Researcher: The target is prephenate dehydratase from Rodentibacter: MIITTLGDNAYPSTCSYLAAQKQYLGEKIILLDSFEACLESLKIGNSDISIIPAAYPKLNSIIMDDNFEINNTFIHKIPDLVLSCKYNENEFSCLYYHIATQILLKKISKSYKNKQLVNSNTEAALKVKSSSSYDLCITNRFCAEQQSLIILQILRKELKMPFLCFSKKEKK

The starting nanobody is: QLQLVESGGGLVQAGGSMRLSCAASRNDDIYLMGWHRQAPGKQRELVAKIDEEITYYADSVKGRFTISRDNTKNTVYLQMNSLKVEDTAVYYCAAVSIYSVGNYWGQGTQVTVSS

Here is the predicted structure of the unmutated complex.
Amino acid sequence: MIITTLGDNAYPSTCSYLAAQKQYLGEKIILLDSFEACLESLKIGNSDISIIPAAYPKLNSIIMDDNFEINNTFIHKIPDLVLSCKYNENEFSCLYYHIATQILLKKISKSYKNKQLVNSNTEAALKVKSSSSYDLCITNRFCAEQQSLIILQILRKELKMPFLCFSKKEKK
Amino acid sequence: QLQLVESGGGLVQAGGSMRLSCAASRNDDIYLMGWHRQAPGKQRELVAKIDEEITYYADSVKGRFTISRDNTKNTVYLQMNSLKVEDTAVYYCAAVSIYSVGNYWGQGTQVTVSS
């Protein structure tokens, strides 16, 4: 059985990857750049299951797509979602975040001039680590720790996240 | 690099008990540990897994096997009671690191249950 979810092979500590490993220890798990890429892998027969968190804002369009069906759901506690930086400042240039964490922007206690979507919590942390400016990210605790970032604020603690397992709908 | 070493396998009579151990070289990177087994001519199957929150057992071993973890020794154990001939397999320790893709596997330990 081949499972896909969102992640980065070099820095795999995404909430979806860790949840997939917890649920499917020993199965082949392939990390792709987007949930849409995971769904494409189902359509072309390169995978059997795509795991997508319920917090993904585009979930409704996936549920309504008759190329796919939900064969399983599960709930796992995800790592704490955190606001992080490389250097603690009062004002920041850019906030990097994944669309699944968009609602948490209202909880941020720090000022920032701009915001930019990224493809994962891992990418958000990497952008802050590699930046020449004073930037913020929303990421998970493991991603922040892996990049040696400062955790400024815990935005969501001990969140139990539902995950949906999509498969290709078979046709005659 | 994370390394896993199994021990405790061998020959046992049906109805007997055996305890498998798996020592991990590091604890700080480990998110999840478990046991798989592979019988001759069969696919490798999950037997049990453990993390900080839950334990899981395959239906074929539930009530007979107990997984536990000693974080002070970086070791996971599989206590196998009421052993059956069909439990004969190579048993593999598996671990997931927080910071690397894929599973780490031990070399395996043979368990043989005689009638």

With residues numbered sequentially along each chain, where do they meet?

Modeller: All structures and binding effects here are computed, not measured. The site spans the target's helical residues from Tyr17 to Gln23, neighbouring loops bearing Pro12 and Leu25, a strand with Ile29, and a helix with Phe142 and Gln146.

Researcher: True or false: changing the binder's Tyr31 to Phe and Gly102 to Gln would favor binding.

Modeller: False; predicted binding is far worse. Originally, Tyr31 in CDR1 rests against target Leu18, Lys22 and Phe142, while the backbone of Gly102 in CDR3 hydrogen-bonds to target Tyr17. The variant has no reliable placement, and neither substitution can be blamed alone.

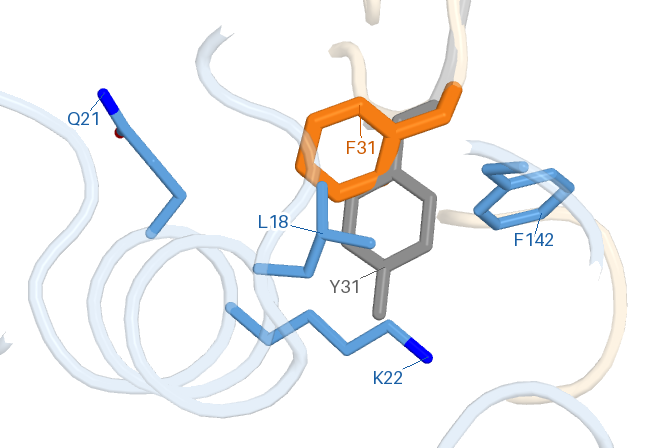
Tyr31 to Phe (old side chain gray, new orange) beside target Leu18, Lys22 and Phe142 (blue). Dashes in these pictures mark polar contacts in a single prediction; the text goes by what most predictions agree on, which may be fewer bonds.

Researcher: Would you expect Gly102 to Gln with Asn103 to Ala to help engagement?

Modeller: No, it should greatly hinder it. Alanine cannot make Asn103's side-chain hydrogen bond to target Gln21, though no dependable pose emerges to confirm that explanation.

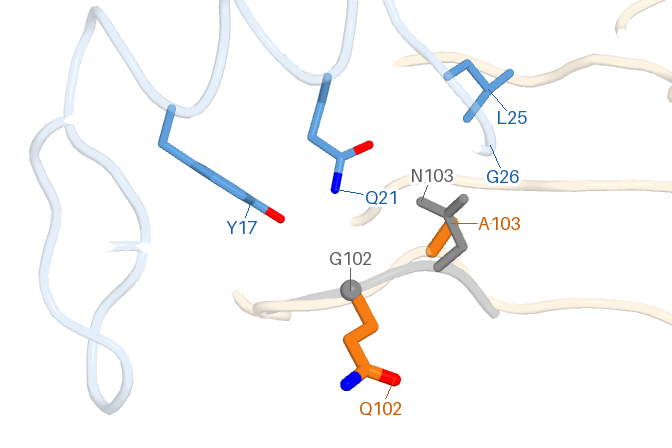
Gly102 to Gln and Asn103 to Ala near target Tyr17 and Gln21.

Researcher: Is the binder improved by Ser100 to Gly and Gly102 to Asn?

Modeller: It appears not; predicted binding worsens sharply, and the pose is uncertain. Ser100 only grazes target Pro12 and Tyr17. Each variant so far replaces Gly102, suggesting that the starting loop depends on its flexibility.

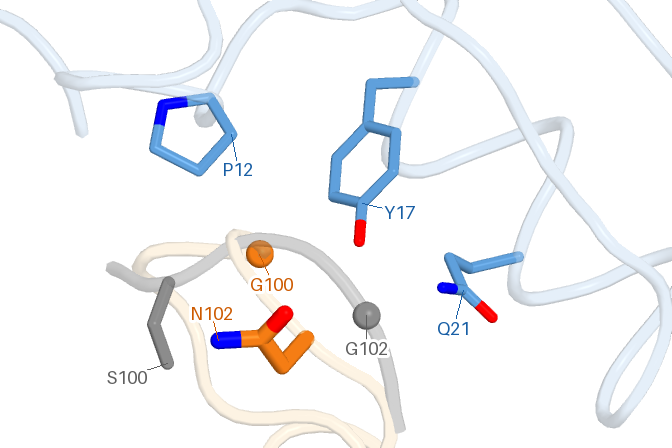
Ser100 to Gly and Gly102 to Asn, overlaid on the reference pose, near target Pro12 and Tyr17.

Researcher: True or false: Val96 to Ala with Ser97 to Thr would favor binding.

Modeller: True, as predicted, and this becomes the reference. In CDR3, Ala96 still touches target Gln21, and Thr97 adds a backbone hydrogen bond to it where serine had no lasting contact. Binder Asn103 switches its hydrogen bond from Gln21 to target Gly26's backbone. Less bulk at 96 may let the loop settle closer, but the substitutions share the credit.

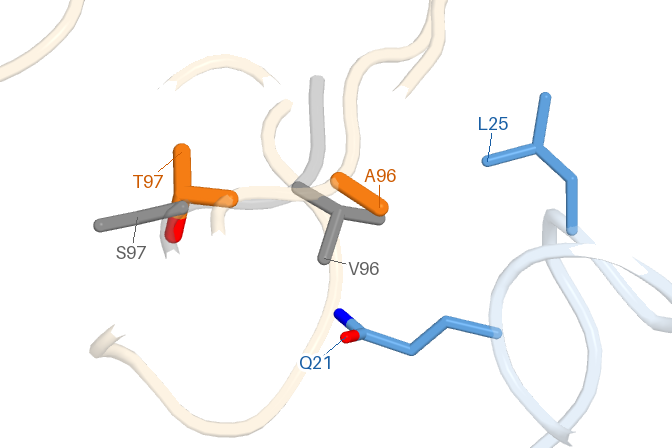
Val96 to Ala and Ser97 to Thr near target Gln21 and Leu25.

Researcher: Would Tyr31 to Phe with Asn103 to Ala help engagement?

Modeller: No, it should hinder it. Phe31 keeps target Leu18 and Lys22 and adds Gln21, but Ala103 gives up the hydrogen bond to target Gly26, which may matter in this reference.

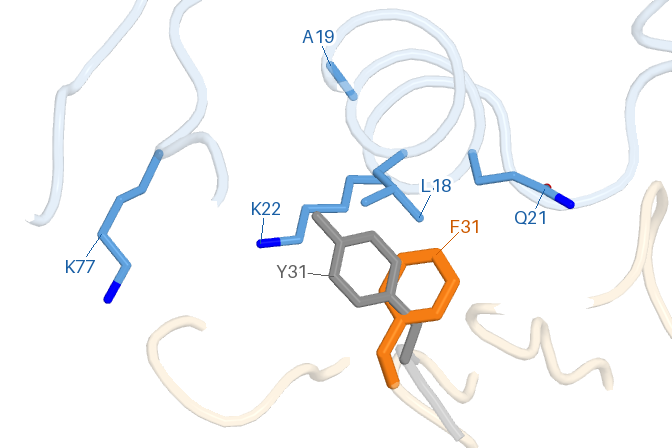
Tyr31 to Phe near target Leu18, Gln21 and Lys22.

Researcher: Is the binder improved by Tyr99 to Arg and Val101 to Tyr?

Modeller: It appears not; predicted binding hardly changes, so the reference stays. Tyr101 keeps valine's contacts with target Asn9 and Pro12 and reaches Tyr17, Ile29 and Leu31. Arg99, however, loses the aromatic packing against target Phe142 and Gln146. Gain and loss may cancel.

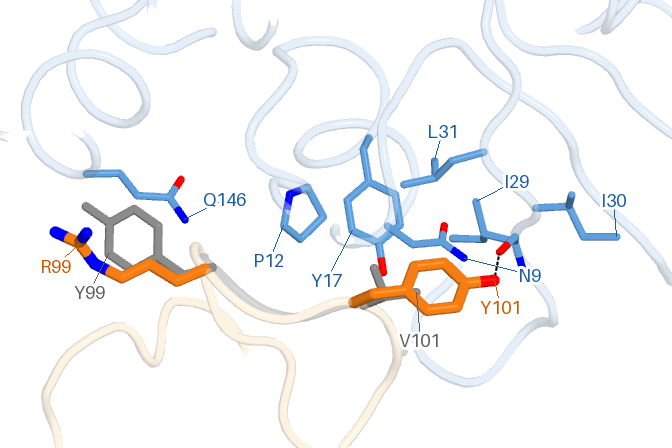
Tyr99 to Arg and Val101 to Tyr near target Pro12, Ile29 and Gln146.

Researcher: True or false: Ala96 to Tyr with Thr97 to Leu would favor binding.

Modeller: False; predicted binding falls steeply, with no convincing pose. Both reference residues meet target Gln21, where a large ring at 96 probably lacks room.

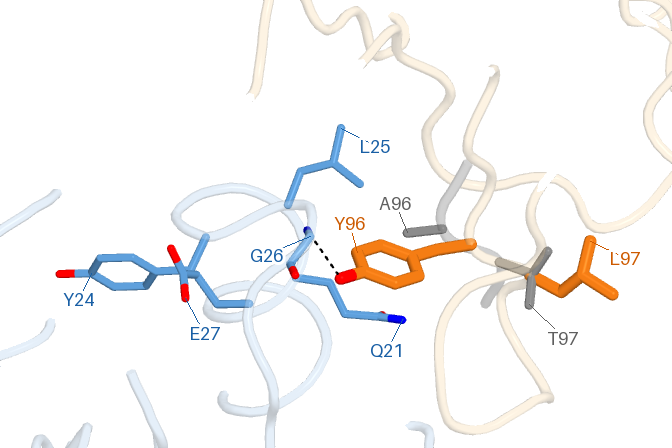
Ala96 to Tyr and Thr97 to Leu near target Gln21 and Leu25.

Researcher: Would you expect Thr97 to Asn and Tyr99 to Trp to help?

Modeller: No, they should hinder engagement. Asn97 loses the backbone hydrogen bond to target Gln21, and Trp99 keeps target Gln146 but leaves Phe142. Binder Ile98 also loses its bond to target Ser13, suggesting a displaced loop.

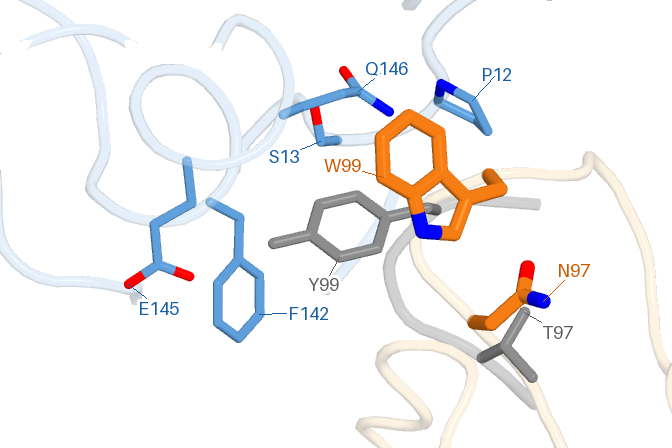
Thr97 to Asn and Tyr99 to Trp near target Ser13, Phe142 and Gln146.

Researcher: Is the binder improved by Leu32 to Ile and Asp51 to Glu?

Modeller: It appears not; modelled binding is about the same. Both preserve their chemistry: Ile32 in CDR1 still lies against target Lys22 and Leu25, and Glu51 in CDR2 keeps the salt bridge to Lys22.

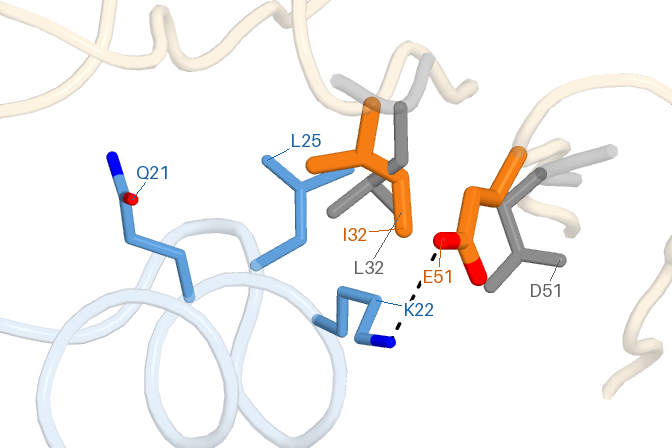
Leu32 to Ile and Asp51 to Glu near target Lys22 and Leu25.

Researcher: True or false: Leu32 to Ile, Tyr56 to Asp and Gly102 to Gln would favor binding.

Modeller: True, by prediction, and this is the new reference. Ile32 keeps leucine's partners, position 56 in CDR2 has no stable contact before or after, and Gln102 loses glycine's bond to target Tyr17, which binder Ser100's backbone takes over. Glycine is therefore dispensable here, though the contacts do not explain the gain.

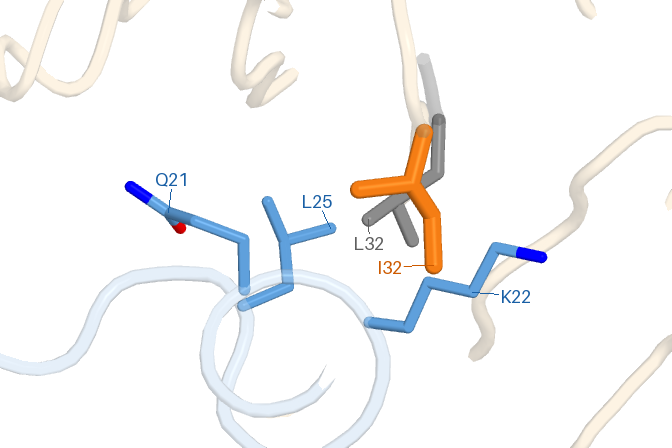
Leu32 to Ile near target Gln21, Lys22 and Leu25.

Researcher: Would Ile54 to Val, Tyr99 to Gly and Val101 to Asp help engagement?

Modeller: No, they should hinder it. Position 54 is peripheral, but Gly99 surrenders packing against target Phe142 and Gln146, and Asp101 keeps target Pro12 while losing Leu31. Removing a ring and placing charge beside nonpolar residues are both plausible costs.

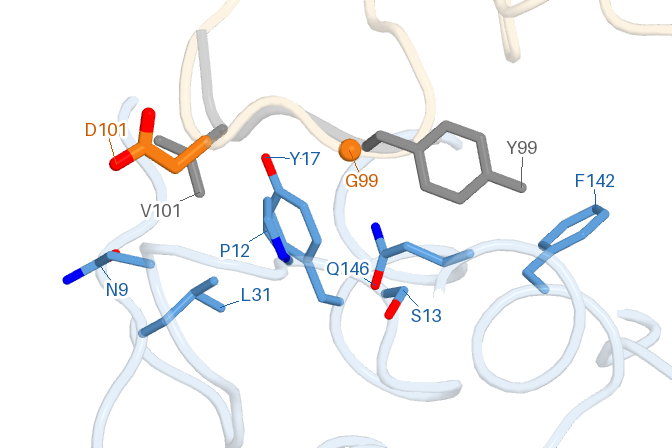
Tyr99 to Gly and Val101 to Asp near target Pro12, Leu31 and Phe142.

Researcher: Is the binder improved by Ala96 to Met and Val101 to Trp?

Modeller: It appears not; predicted binding is much worse, with no trustworthy placement. Ala96 sits against target Gln21, and Val101 against target Pro12 and Leu31. Since tyrosine fits at 101 in an earlier variant, crowding at 96 seems the likelier cause.

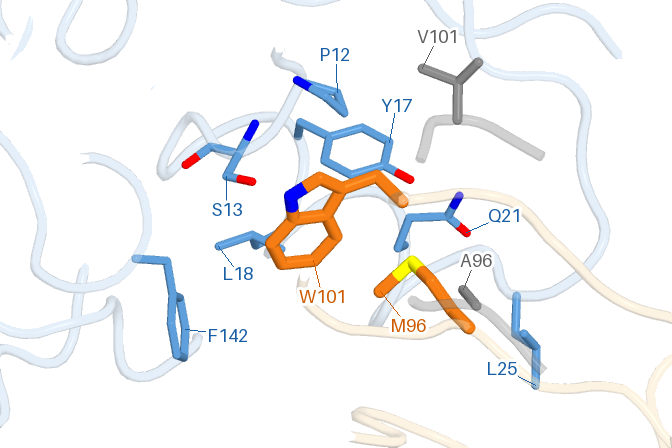
Ala96 to Met and Val101 to Trp, overlaid on the reference pose, near target Pro12 and Gln21.

Researcher: True or false: Tyr31 to Phe with Glu53 to Asp would favor binding.

Modeller: False; predicted binding is essentially unaffected. Phe31 adds contact with target Gln21. The shorter Asp53 loses its salt bridge to target Lys77, but binder Glu52 picks it up, perhaps compensating.

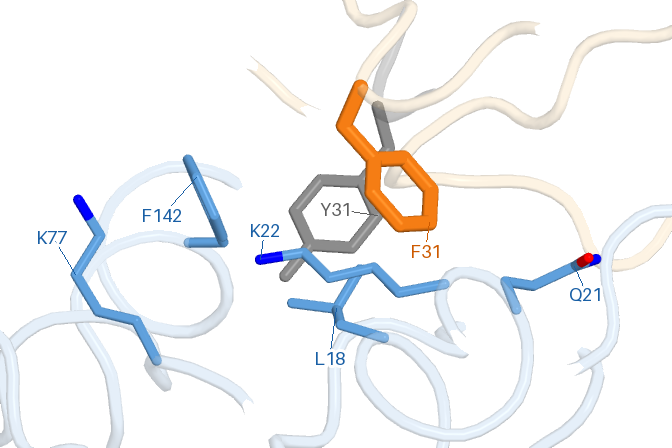
Tyr31 to Phe near target Leu18, Gln21 and Lys22.

Researcher: Would you expect Glu53 to Gly, Ala96 to Gly and Asn103 to Arg to help?

Modeller: No, they should hinder engagement severely. Gly53 loses the bridge to target Lys77, and Gly96 only brushes target Gln21. Arg103 lies along target Gly26, Glu27 and Lys28, without the hydrogen bond that Asn103 now makes to Glu27's backbone. These losses may add up.

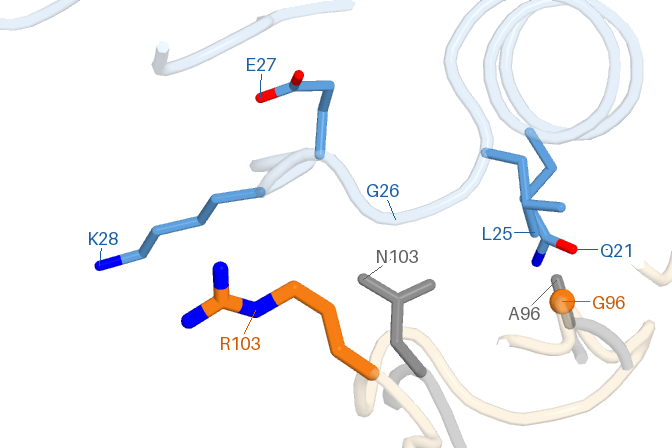
Ala96 to Gly and Asn103 to Arg near target Gln21, Gly26 and Glu27.

Researcher: Is the current reference improved by Tyr31 to Phe and Asn103 to Ala?

Modeller: It appears so; predicted binding improves, and both carry forward. Phe31 adds target Tyr17 and Gln21 to Leu18 and Lys22, while Ala103 loses the bond to target Glu27. Binder Tyr99 releases target Phe142 and Gln146, and binder Ile98's backbone bond moves from target Ser13 to Gln146. The same pair harms an earlier reference, so its effect seems to depend on the intervening substitutions.

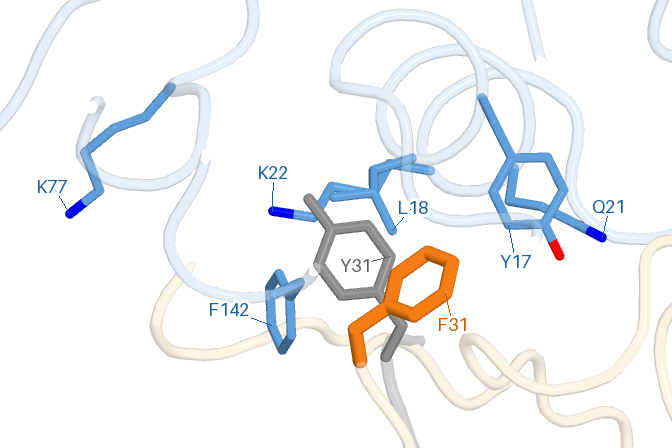
Tyr31 to Phe near target Tyr17, Leu18, Gln21 and Lys22.

Researcher: True or false: Ala94 to Phe with Gln102 to Asp would favor binding.

Modeller: False; it is predicted to strongly disfavor binding, leaving the pose unresolved. Ala94 touches target Leu25, and Gln102 now hydrogen-bonds to target Ile29's backbone. Phenylalanine may be too bulky, and aspartate is shorter than glutamine and lacks its hydrogen-bond donor.

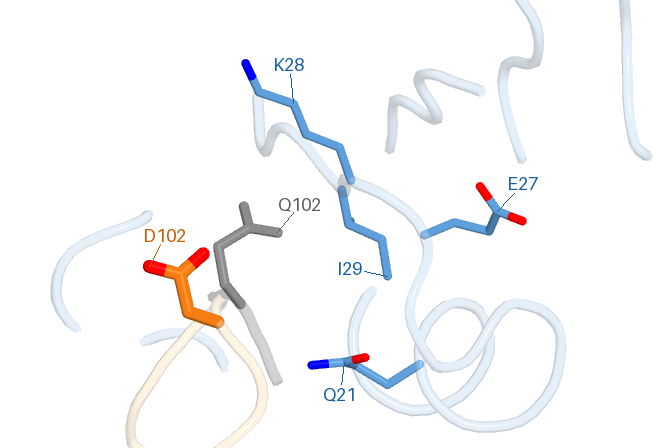
Gln102 to Asp near target Glu27, Lys28 and Ile29.

Researcher: Which design is best overall?

Modeller: The one carrying Phe31, Ile32, Asp56, Ala96, Thr97, Gln102 and Ala103. Its interface is confidently modelled, and predicted binding is far better than at the start. Its sequence is: QLQLVESGGGLVQAGGSMRLSCAASRNDDIFIMGWHRQAPGKQRELVAKIDEEITDYADSVKGRFTISRDNTKNTVYLQMNSLKVEDTAVYYCAAATIYSVQAYWGQGTQVTVSS

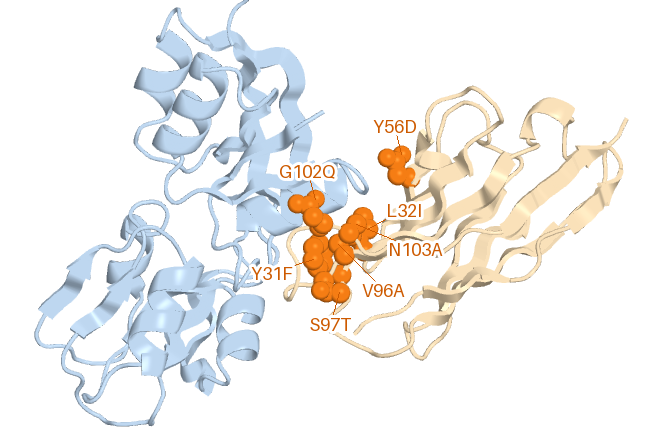
The final complex, target pale blue and binder pale orange, with substituted side chains as orange spheres.

Researcher: What does this target want from a binder?

Modeller: The predictions favor an aromatic ring at binder position 31 against the target's Leu18 helix, an aliphatic residue at 32 against target Leu25, and an acid at 51 for target Lys22. Binder His36 and Lys49 hydrogen-bond to the nearby target backbone, though neither is varied.

In CDR3, they favor alanine at 94 and 96, threonine at 97, Ile98 against target Phe142, and a hydrophobic residue at 101 beside target Pro12 and Leu31, with the loop's backbone bonding to target Tyr17 and Gln21. They disfavor variants with bulk at 94 or 96, glycine at 96 or 99, or aspartate at 101 or 102, although each comes with other substitutions. Gln102 and Ala103 appear in both gains and losses, so they need judging in the context of the whole binder.